User: I have a nanobody and its target, a CAP domain-containing protein from Flavobacteriaceae.

Target: MASEITEDYTIDLNLAKETNWEMAEEITYYINQHRASVGLNPIVIDQQHASAYAVEHTKYMIAIENMNHDNFYYRQQALTYQGAQRVGENVAFGYQDGQSVVRAWLNSPSHKRNIEGDYTHSGFGIVQNSNGSYYFTQLFYKN

Starting nanobody: DVQLQASGGGSVQAGGSLRLSCVASQNIFRNAVMGWYRQVPGSQRERVALILTRIRNYAGSVEGRFTISRDNAKNSIYLQMNNLKPEDSAVYYCRAYYKDDYWGQGTQVTVSS

Structure prediction before any mutation:
Amino acid sequence: MASEITEDYTIDLNLAKETNWEMAEEITYYINQHRASVGLNPIVIDQQHASAYAVEHTKYMIAIENMNHDNFYYRQQALTYQGAQRVGENVAFGYQDGQSVVRAWLNSPSHKRNIEGDYTHSGFGIVQNSNGSYYFTQLFYKN
Amino acid sequence: DVQLQASGGGSVQAGGSLRLSCVASQNIFRNAVMGWYRQVPGSQRERVALILTRIRNYAGSVEGRFTISRDNAKNSIYLQMNNLKPEDSAVYYCRAYYKDDYWGQGTQVTVSS
């Protein structure tokens, strides 16, 4: 399986509108509850560029029917071009609400490291496949 | 509702080229994942190429020989198939995913030795 991306950093910001914002807010609430409990600053939602890139990746995962971090390097480059100092990414499939996905990520050491990472913002791609199941991408970055 | 119209199939000798076209409605073009799949009788349909915004994805068996592209003005995607081999013979289907899956009718590609 091979993927190819043009080096075009211009993304359609309307992609961000496809995400489930109610669930994104719920995820952010539980992530920030956890971050507060360990003495970390809250993360703010980026409803524009980071969410557009996250939706793009989520739609890719839906199309190939597989969770992955394919092309993460290009999402990282795109956000770095926008001024980000560091970028992280969590993905998920099959959860029906924000609390359950955050619980699962906190039980996974690699995902928990991102939730506890030195980040300031995150964007969300939360999109249903044709069976009604959600795929999730959360892109974290430090301004 | 979504309509997909695929065309461009035909017969060629090994080493030849063909270009498939698929026209999609305006409603799915903006945000759809578009792609080409192929199927030989008795086998499952397999992914050949996908396009989503700036992302292109290819099956390993066609990488370097096939190119997917998009023409926004014509609401179309294309599959340029170069250096065709007999194993590329199949019915090729255009697919769009936008909330639901939509499939075009197939177009036959036959590559002879």
């Amino acid at each position: 399986m091979a993927s190819e991306i043009t080096e075009d950093y211009t993304i359609d910001l309307n992609l961000a509108k496809e995400t489930n914002w109610e669930m994104a807010e719920e995820i952010t609430y539980y992530i920030n509850q956890h971050r507060a409990s360990v003495g970390l600053n809250p993360i703010v939602i980026d409803q524009q560029h980071a969410s557009a890139y996250a939706v793009e990746h989520t739609k890719y995962m839906i199309a190939i029917e597989n969770m992955n971090h394919d092309n993460f390097y290009y999402r990282q480059q795109a956000l770095t071009y926008q001024g980000a100092q560091r970028v992280g990414e969590n993905v998920a499939f099959g959860y029906q609400d924000g609390q359950s996905v955050v619980r699962a990520w906190l039980n996974s050491p690699s995902h928990k490291r991102n939730i506890e990472g030195d980040y300031t913002h995150s964007g969300f791609g939360i999109v249903q496949n044709s069976n009604g199941s959600y795929y999730f991408t959360q892109l974290f970055y430090k301004n | 509702d979504v309509q997909l119209q695929a065309s461009g199939g035909g017969s060629v000798q090994a080493g030849g080229s063909l270009r498939l076209s698929c026209v999609a409605s305006q409603n799915i073009f903006r945000n759809a994942v578009m792609g080409w799949y192929r199927q030989v009788p008795g086998s499952q349909r397999e992914r050949v190429a996908l396009i989503l915004t700036r992302i292109r994805n290819y099956a390993g068996s066609v990488e370097g020989r096939f190119t997917i592209s998009r023409d926004n003005a014509k609401n179309s995607i294309y599959l340029q198939m170069n250096n065709l081999k007999p194993e590329d013979s199949a019915v090729y289907y255009c697919r769009a995913y936008y909330k639901d899956d939509y499939w075009g009718q197939g177009t036959q590609v036959t590559v002879s030795s």

How does it sit?

Expert: All structures and binding outcomes here are computed predictions, not measurements. Numbering is sequential along each chain, rather than an antibody scheme.

The nanobody's CDR2 follows the target's N-terminal stretch, where binder Arg56 and Tyr58 form backbone hydrogen bonds. Binder Val33, Leu52 and Ile55 rest against the target helix carrying Glu56, Lys59, Tyr60 and Ala63. In CDR3, Tyr97 reaches target Ile62 and residues 128 to 130. The changes are all in the nanobody, and each mutant is compared with the incumbent, the best design so far.

User: Would valine 33 to glutamate, with arginine 56 to histidine, disrupt binding?

Expert: Yes, severely: the prediction finds no reliable pose. Val33 lies against target Lys59 and Ala63, where burying a charge may be costly. Arg56 bonds to target Glu4 through its backbone, which histidine could also do, but neither change is tested alone.

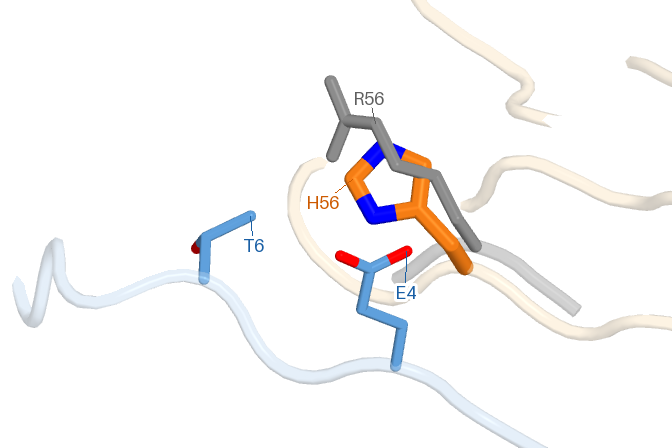
Arginine 56 to histidine near target Glu4 and Thr6, with the old side chain gray, the new one orange and target residues blue. Throughout, dashed lines are the polar contacts of just the one model drawn; the description keeps to bonds found in a majority of the models.

User: Would the leucine 52 to proline mutant bind better or worse?

Expert: Far worse, by prediction, with no dependable pose. Leu52 covers target Glu56, Lys59 and Tyr60. Proline is shorter and restricts the backbone, so it probably sacrifices both packing and loop shape.

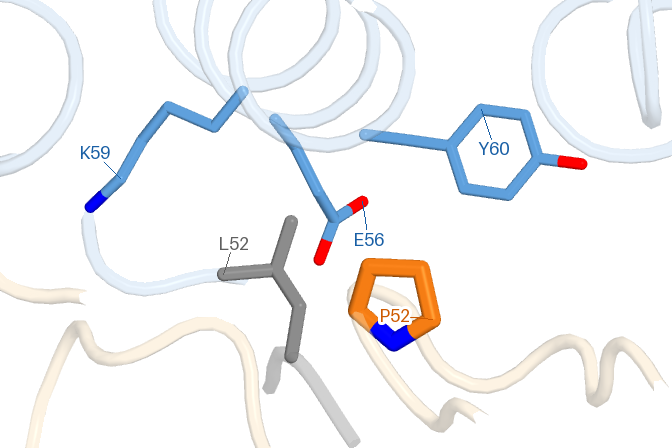
Leucine 52 to proline, beside target Glu56, Lys59 and Tyr60.

User: With leucine 52 to arginine and arginine 54 to glutamine, would binding get stronger?

Expert: No, it is predicted to weaken greatly, leaving the pose uncertain. Arginine may be repelled by target Lys59, while Arg54's hydrogen bond to the target Asp8 backbone is also at stake. Either change could be responsible.

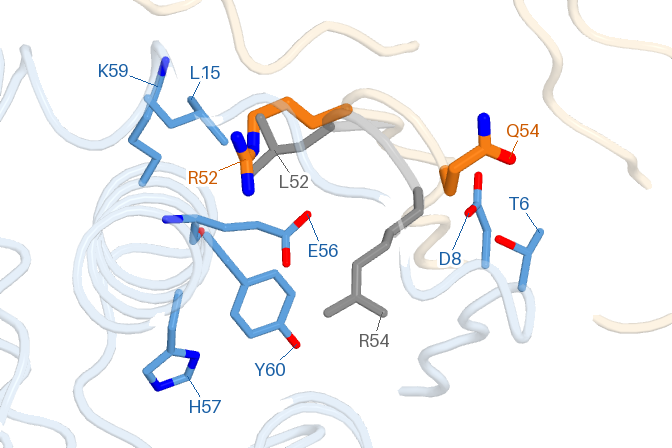
Leucine 52 to arginine and arginine 54 to glutamine, overlaid on the incumbent's pose near target Asp8, Glu56, Lys59 and Tyr60.

User: What is the expected effect of tyrosine 98 to arginine?

Expert: Essentially none is expected. Tyr98 grazes target Glu18, and arginine grazes target Lys59 instead. Binder Asn31 gains contact with target Leu15 while binder Leu52 loses target Tyr60. Position 98 seems peripheral, and the starting design stays.

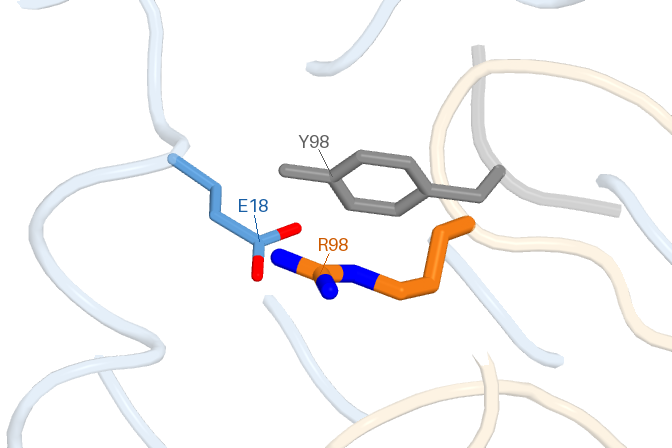
Tyrosine 98 to arginine, with target Glu18.

User: How would tyrosine 97 to tryptophan change the interaction?

Expert: It is predicted to strengthen it greatly. Tyrosine rests on target Ile62 and Asn129 and hydrogen-bonds to the backbone of Gln128 and Ser130. Tryptophan gives up those bonds and lies against target Lys59, Ile62 and Val127. Its broader ring probably covers this largely nonpolar patch better. This mutant becomes the incumbent.

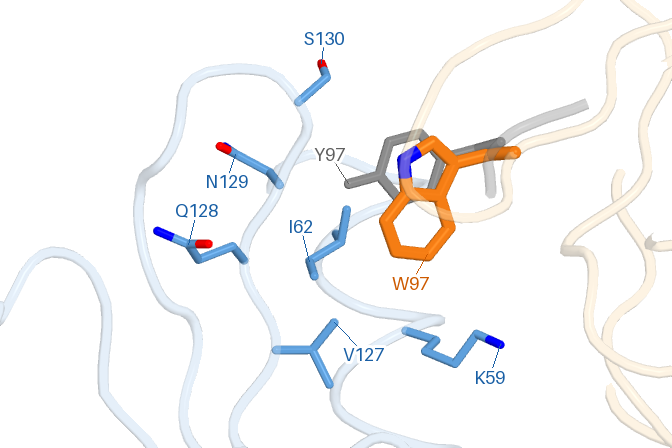
Tyrosine 97 to tryptophan, among target Lys59, Ile62 and Val127 through Ser130.

User: Would arginine 30 to tyrosine, with aspartate 101 to tyrosine, disrupt binding?

Expert: Yes, predicted binding weakens. Arg30 brushes target Asp12, whereas its replacement finds no lasting partner. Tyr101 settles against target Ser130, which aspartate only skims. Both changes are dropped.

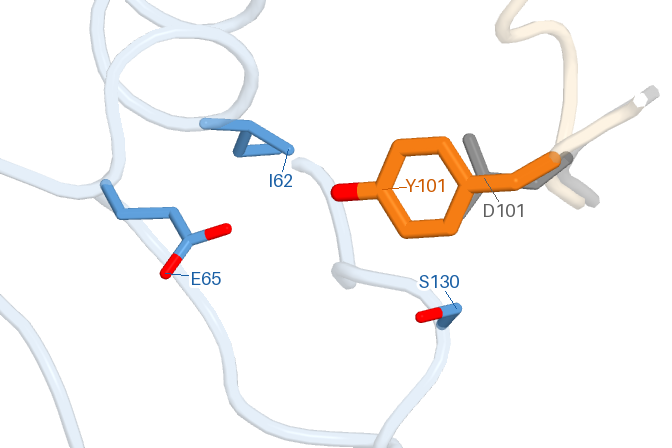
Aspartate 101 to tyrosine, near target Ile62, Glu65 and Ser130.

User: Would tyrosine 58 to tryptophan bind better or worse?

Expert: Much worse in the prediction, with no clear placement on the target. Tyr58 bonds to target Ala2 backbone to backbone, which tryptophan could equally do, so the contacts don't explain the loss.

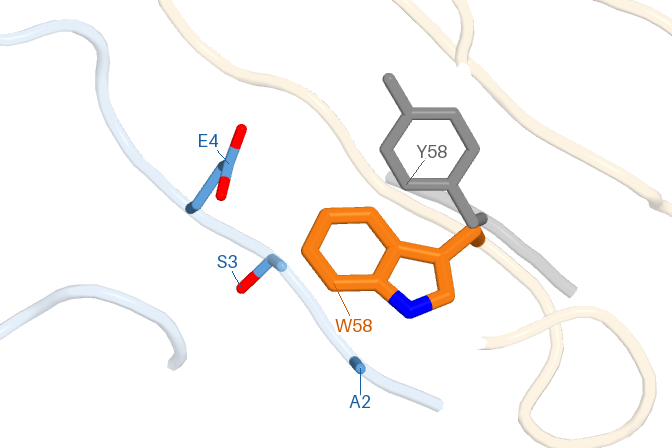
Tyrosine 58 to tryptophan, alongside target Ala2, Ser3 and Glu4.

User: If the binder carried arginine 95 to valine, would binding get stronger?

Expert: No, predicted binding falls sharply and the pose becomes unreliable. Arg95 only just reaches target Ala63, too little to account for this. It may instead support the nanobody's own binding surface.

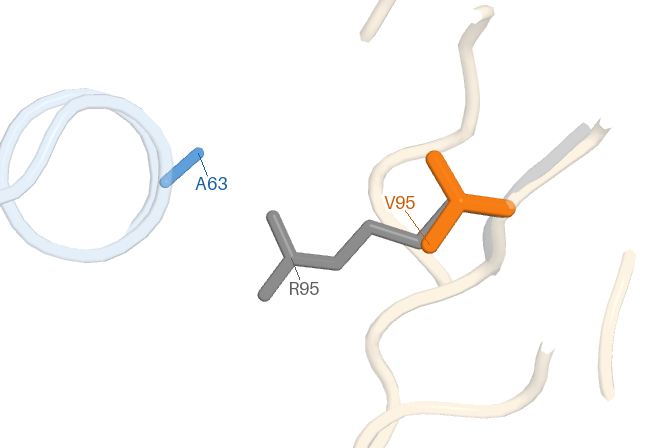
Arginine 95 to valine, overlaid on the incumbent's pose near target Ala63.

User: What should I expect from asparagine 31 to glycine, arginine 54 to glutamine and asparagine 57 to valine?

Expert: Expect much weaker binding. Gly31 keeps the backbone bond to target Lys59. Gln54 trades the incumbent's salt bridge with target Asp8 for contacts with Thr6, Thr10, Glu56 and Tyr74. Val57 touches target Met1 and Ser3 but loses asparagine's hydrogen bonds to Ala2, Ser3 and Tyr60.

Binder Ile55 also shifts from target Glu56 and Tyr60 to Asn71 and Tyr74, and binder Leu52 leaves target Lys59. A looser hold on the helix may outweigh the new contacts, though no single change can be blamed.

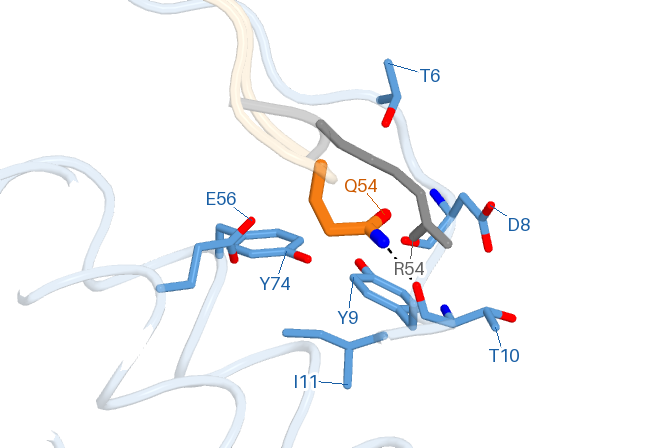
Arginine 54 to glutamine, with target Thr6, Asp8, Thr10, Glu56 and Tyr74.

User: How would arginine 54 to lysine, tyrosine 58 to lysine and aspartate 101 to leucine change the interaction?

Expert: They are predicted to weaken it drastically, with no trustworthy pose. The original residues contact target Asp8, Ala2 and, lightly, Ser130. Lysine preserves the charge at 54, so losing Tyr58's ring or Asp101's charge may matter more.

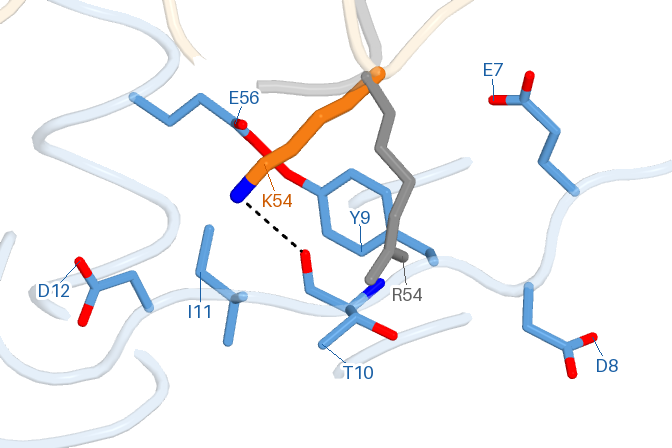
Arginine 54 to lysine, near target Glu7 through Asp12 and Glu56.

User: Would arginine 30 to leucine, with leucine 52 to proline, disrupt binding?

Expert: Yes, predicted binding is heavily disrupted and no firm pose emerges. Proline alone has this effect on the starting design, probably by disturbing the fit against the target helix. That masks any cost of losing Arg30's light contact with target Asp12.

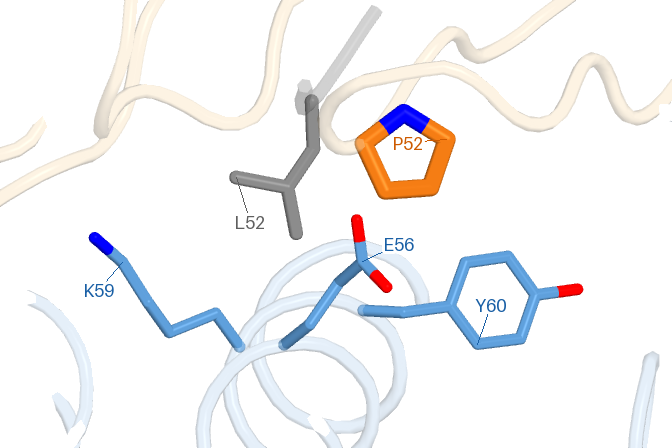
Leucine 52 to proline, facing target Glu56, Lys59 and Tyr60.

User: Would aspartate 101 to tyrosine alone bind better or worse?

Expert: Worse, as modelled. Tyrosine again makes fuller contact with target Ser130, so more contact need not help. This change could suffice to explain the earlier loss alongside Tyr30.

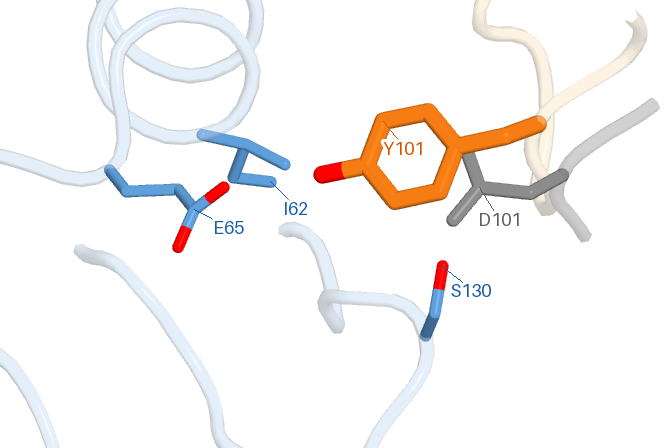
Aspartate 101 to tyrosine, with target Ile62, Glu65 and Ser130.

User: With leucine 50 to arginine, arginine 56 to histidine and tryptophan 97 to tyrosine, would binding get stronger?

Expert: No, it is predicted to become far weaker, without a credible pose. The mutant surrenders tryptophan's fit on target Lys59, Ile62 and Val127, and puts a charge where Leu50 meets target Ala63. Both plausibly hurt. The effect of His56, at the backbone bond to target Glu4, remains unresolved.

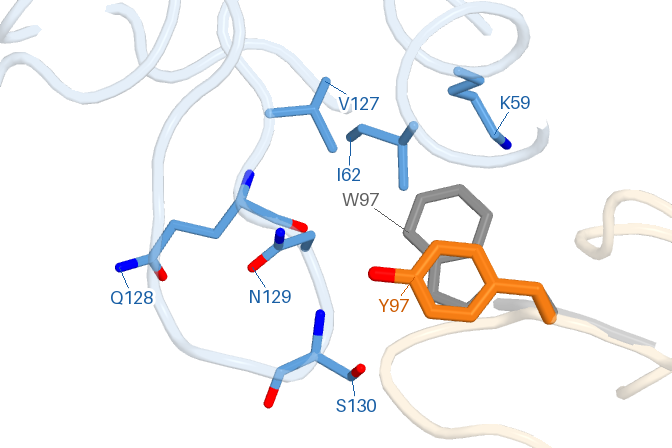
Tryptophan 97 to tyrosine, overlaid on the incumbent's pose near target Lys59, Ile62 and Val127 through Ser130.

User: What is the expected effect of arginine 54 to lysine with lysine 99 to glycine?

Expert: They are expected to enhance binding. Lys54 lacks arginine's salt bridge to target Asp8 but still rests on that residue, adding Tyr74 and a hydrogen bond to the Thr10 backbone. Gly99 skims target Ser130, where lysine has no stable contact, and binder Trp97 gains a hydrogen bond to that serine. Glycine may let CDR3 settle closer, but the credit can't be divided. Both changes enter the incumbent.

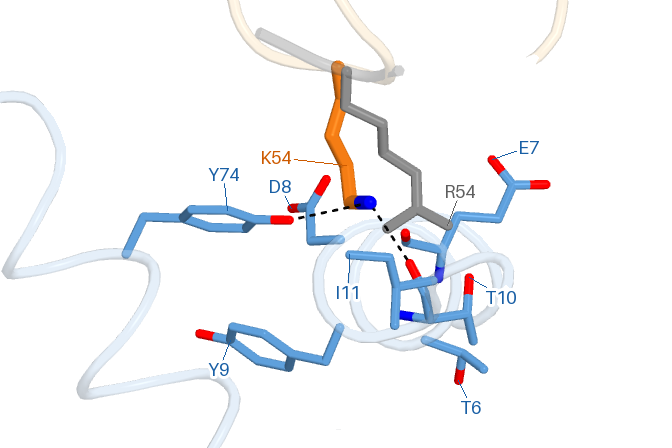
Arginine 54 to lysine, with target Thr6 through Ile11 and Tyr74.

User: How would threonine 53 to asparagine, arginine 56 to isoleucine and tyrosine 98 to lysine change the interaction?

Expert: They are predicted to strengthen it. Asn53 keeps threonine's hydrogen bond to target Glu56, though not its packing. Position 56 has no persistent contact before or after, and Lys98 loses tyrosine's faint contacts with target Glu18 and Lys59.

Elsewhere, binder Asn31, Ile55 and Asn57 gain target Asp12, Asn71 and Ile64, respectively. Binder Leu52 loses target Lys59 and Tyr60, and Trp97 loses its bond to target Ser130. The benefit may therefore be indirect. All three changes are kept.

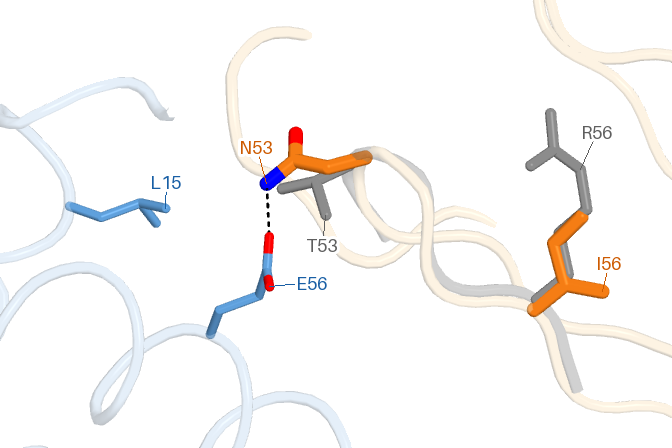
Threonine 53 to asparagine and arginine 56 to isoleucine, with target Leu15 and Glu56.

User: Which design is best overall?

Expert: That mutant, which carries Asn53, Lys54, Ile56, Trp97, Lys98 and Gly99. It has a confidently modelled interface and is predicted to bind far better than the start.

Final nanobody: DVQLQASGGGSVQAGGSLRLSCVASQNIFRNAVMGWYRQVPGSQRERVALILNKIINYAGSVEGRFTISRDNAKNSIYLQMNNLKPEDSAVYYCRAWKGDDYWGQGTQVTVSS

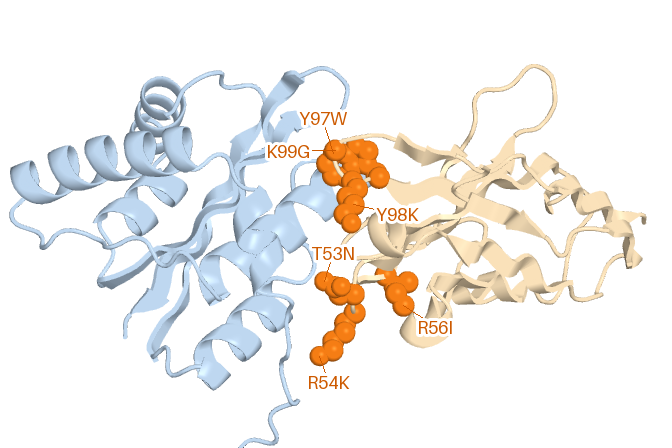
The final complex, with the target pale blue, the binder pale orange and side chains differing from the start as orange spheres.

User: What does this target want from a binder?

Expert: The predictions favor nonpolar coverage of the target helix from Glu56 to Ile64, supplied by binder Val33, Leu50, Leu52, Ile55 and especially Trp97, the only improvement isolated to one change. Around these, they favor polar partners: binder Arg30 forms a salt bridge and Asn31 a hydrogen bond with target Asp12, while Asn53 and Asn57 hydrogen-bond to target Glu56 and Tyr60. Binder position 98 looks tolerant.

They favor keeping binder Tyr58, Arg95 and Asp101 despite their modest contacts, and avoiding proline at 52. Charges at 33, 50 or 52 and glutamine at 54 also look unfavorable, though each appears only alongside other changes.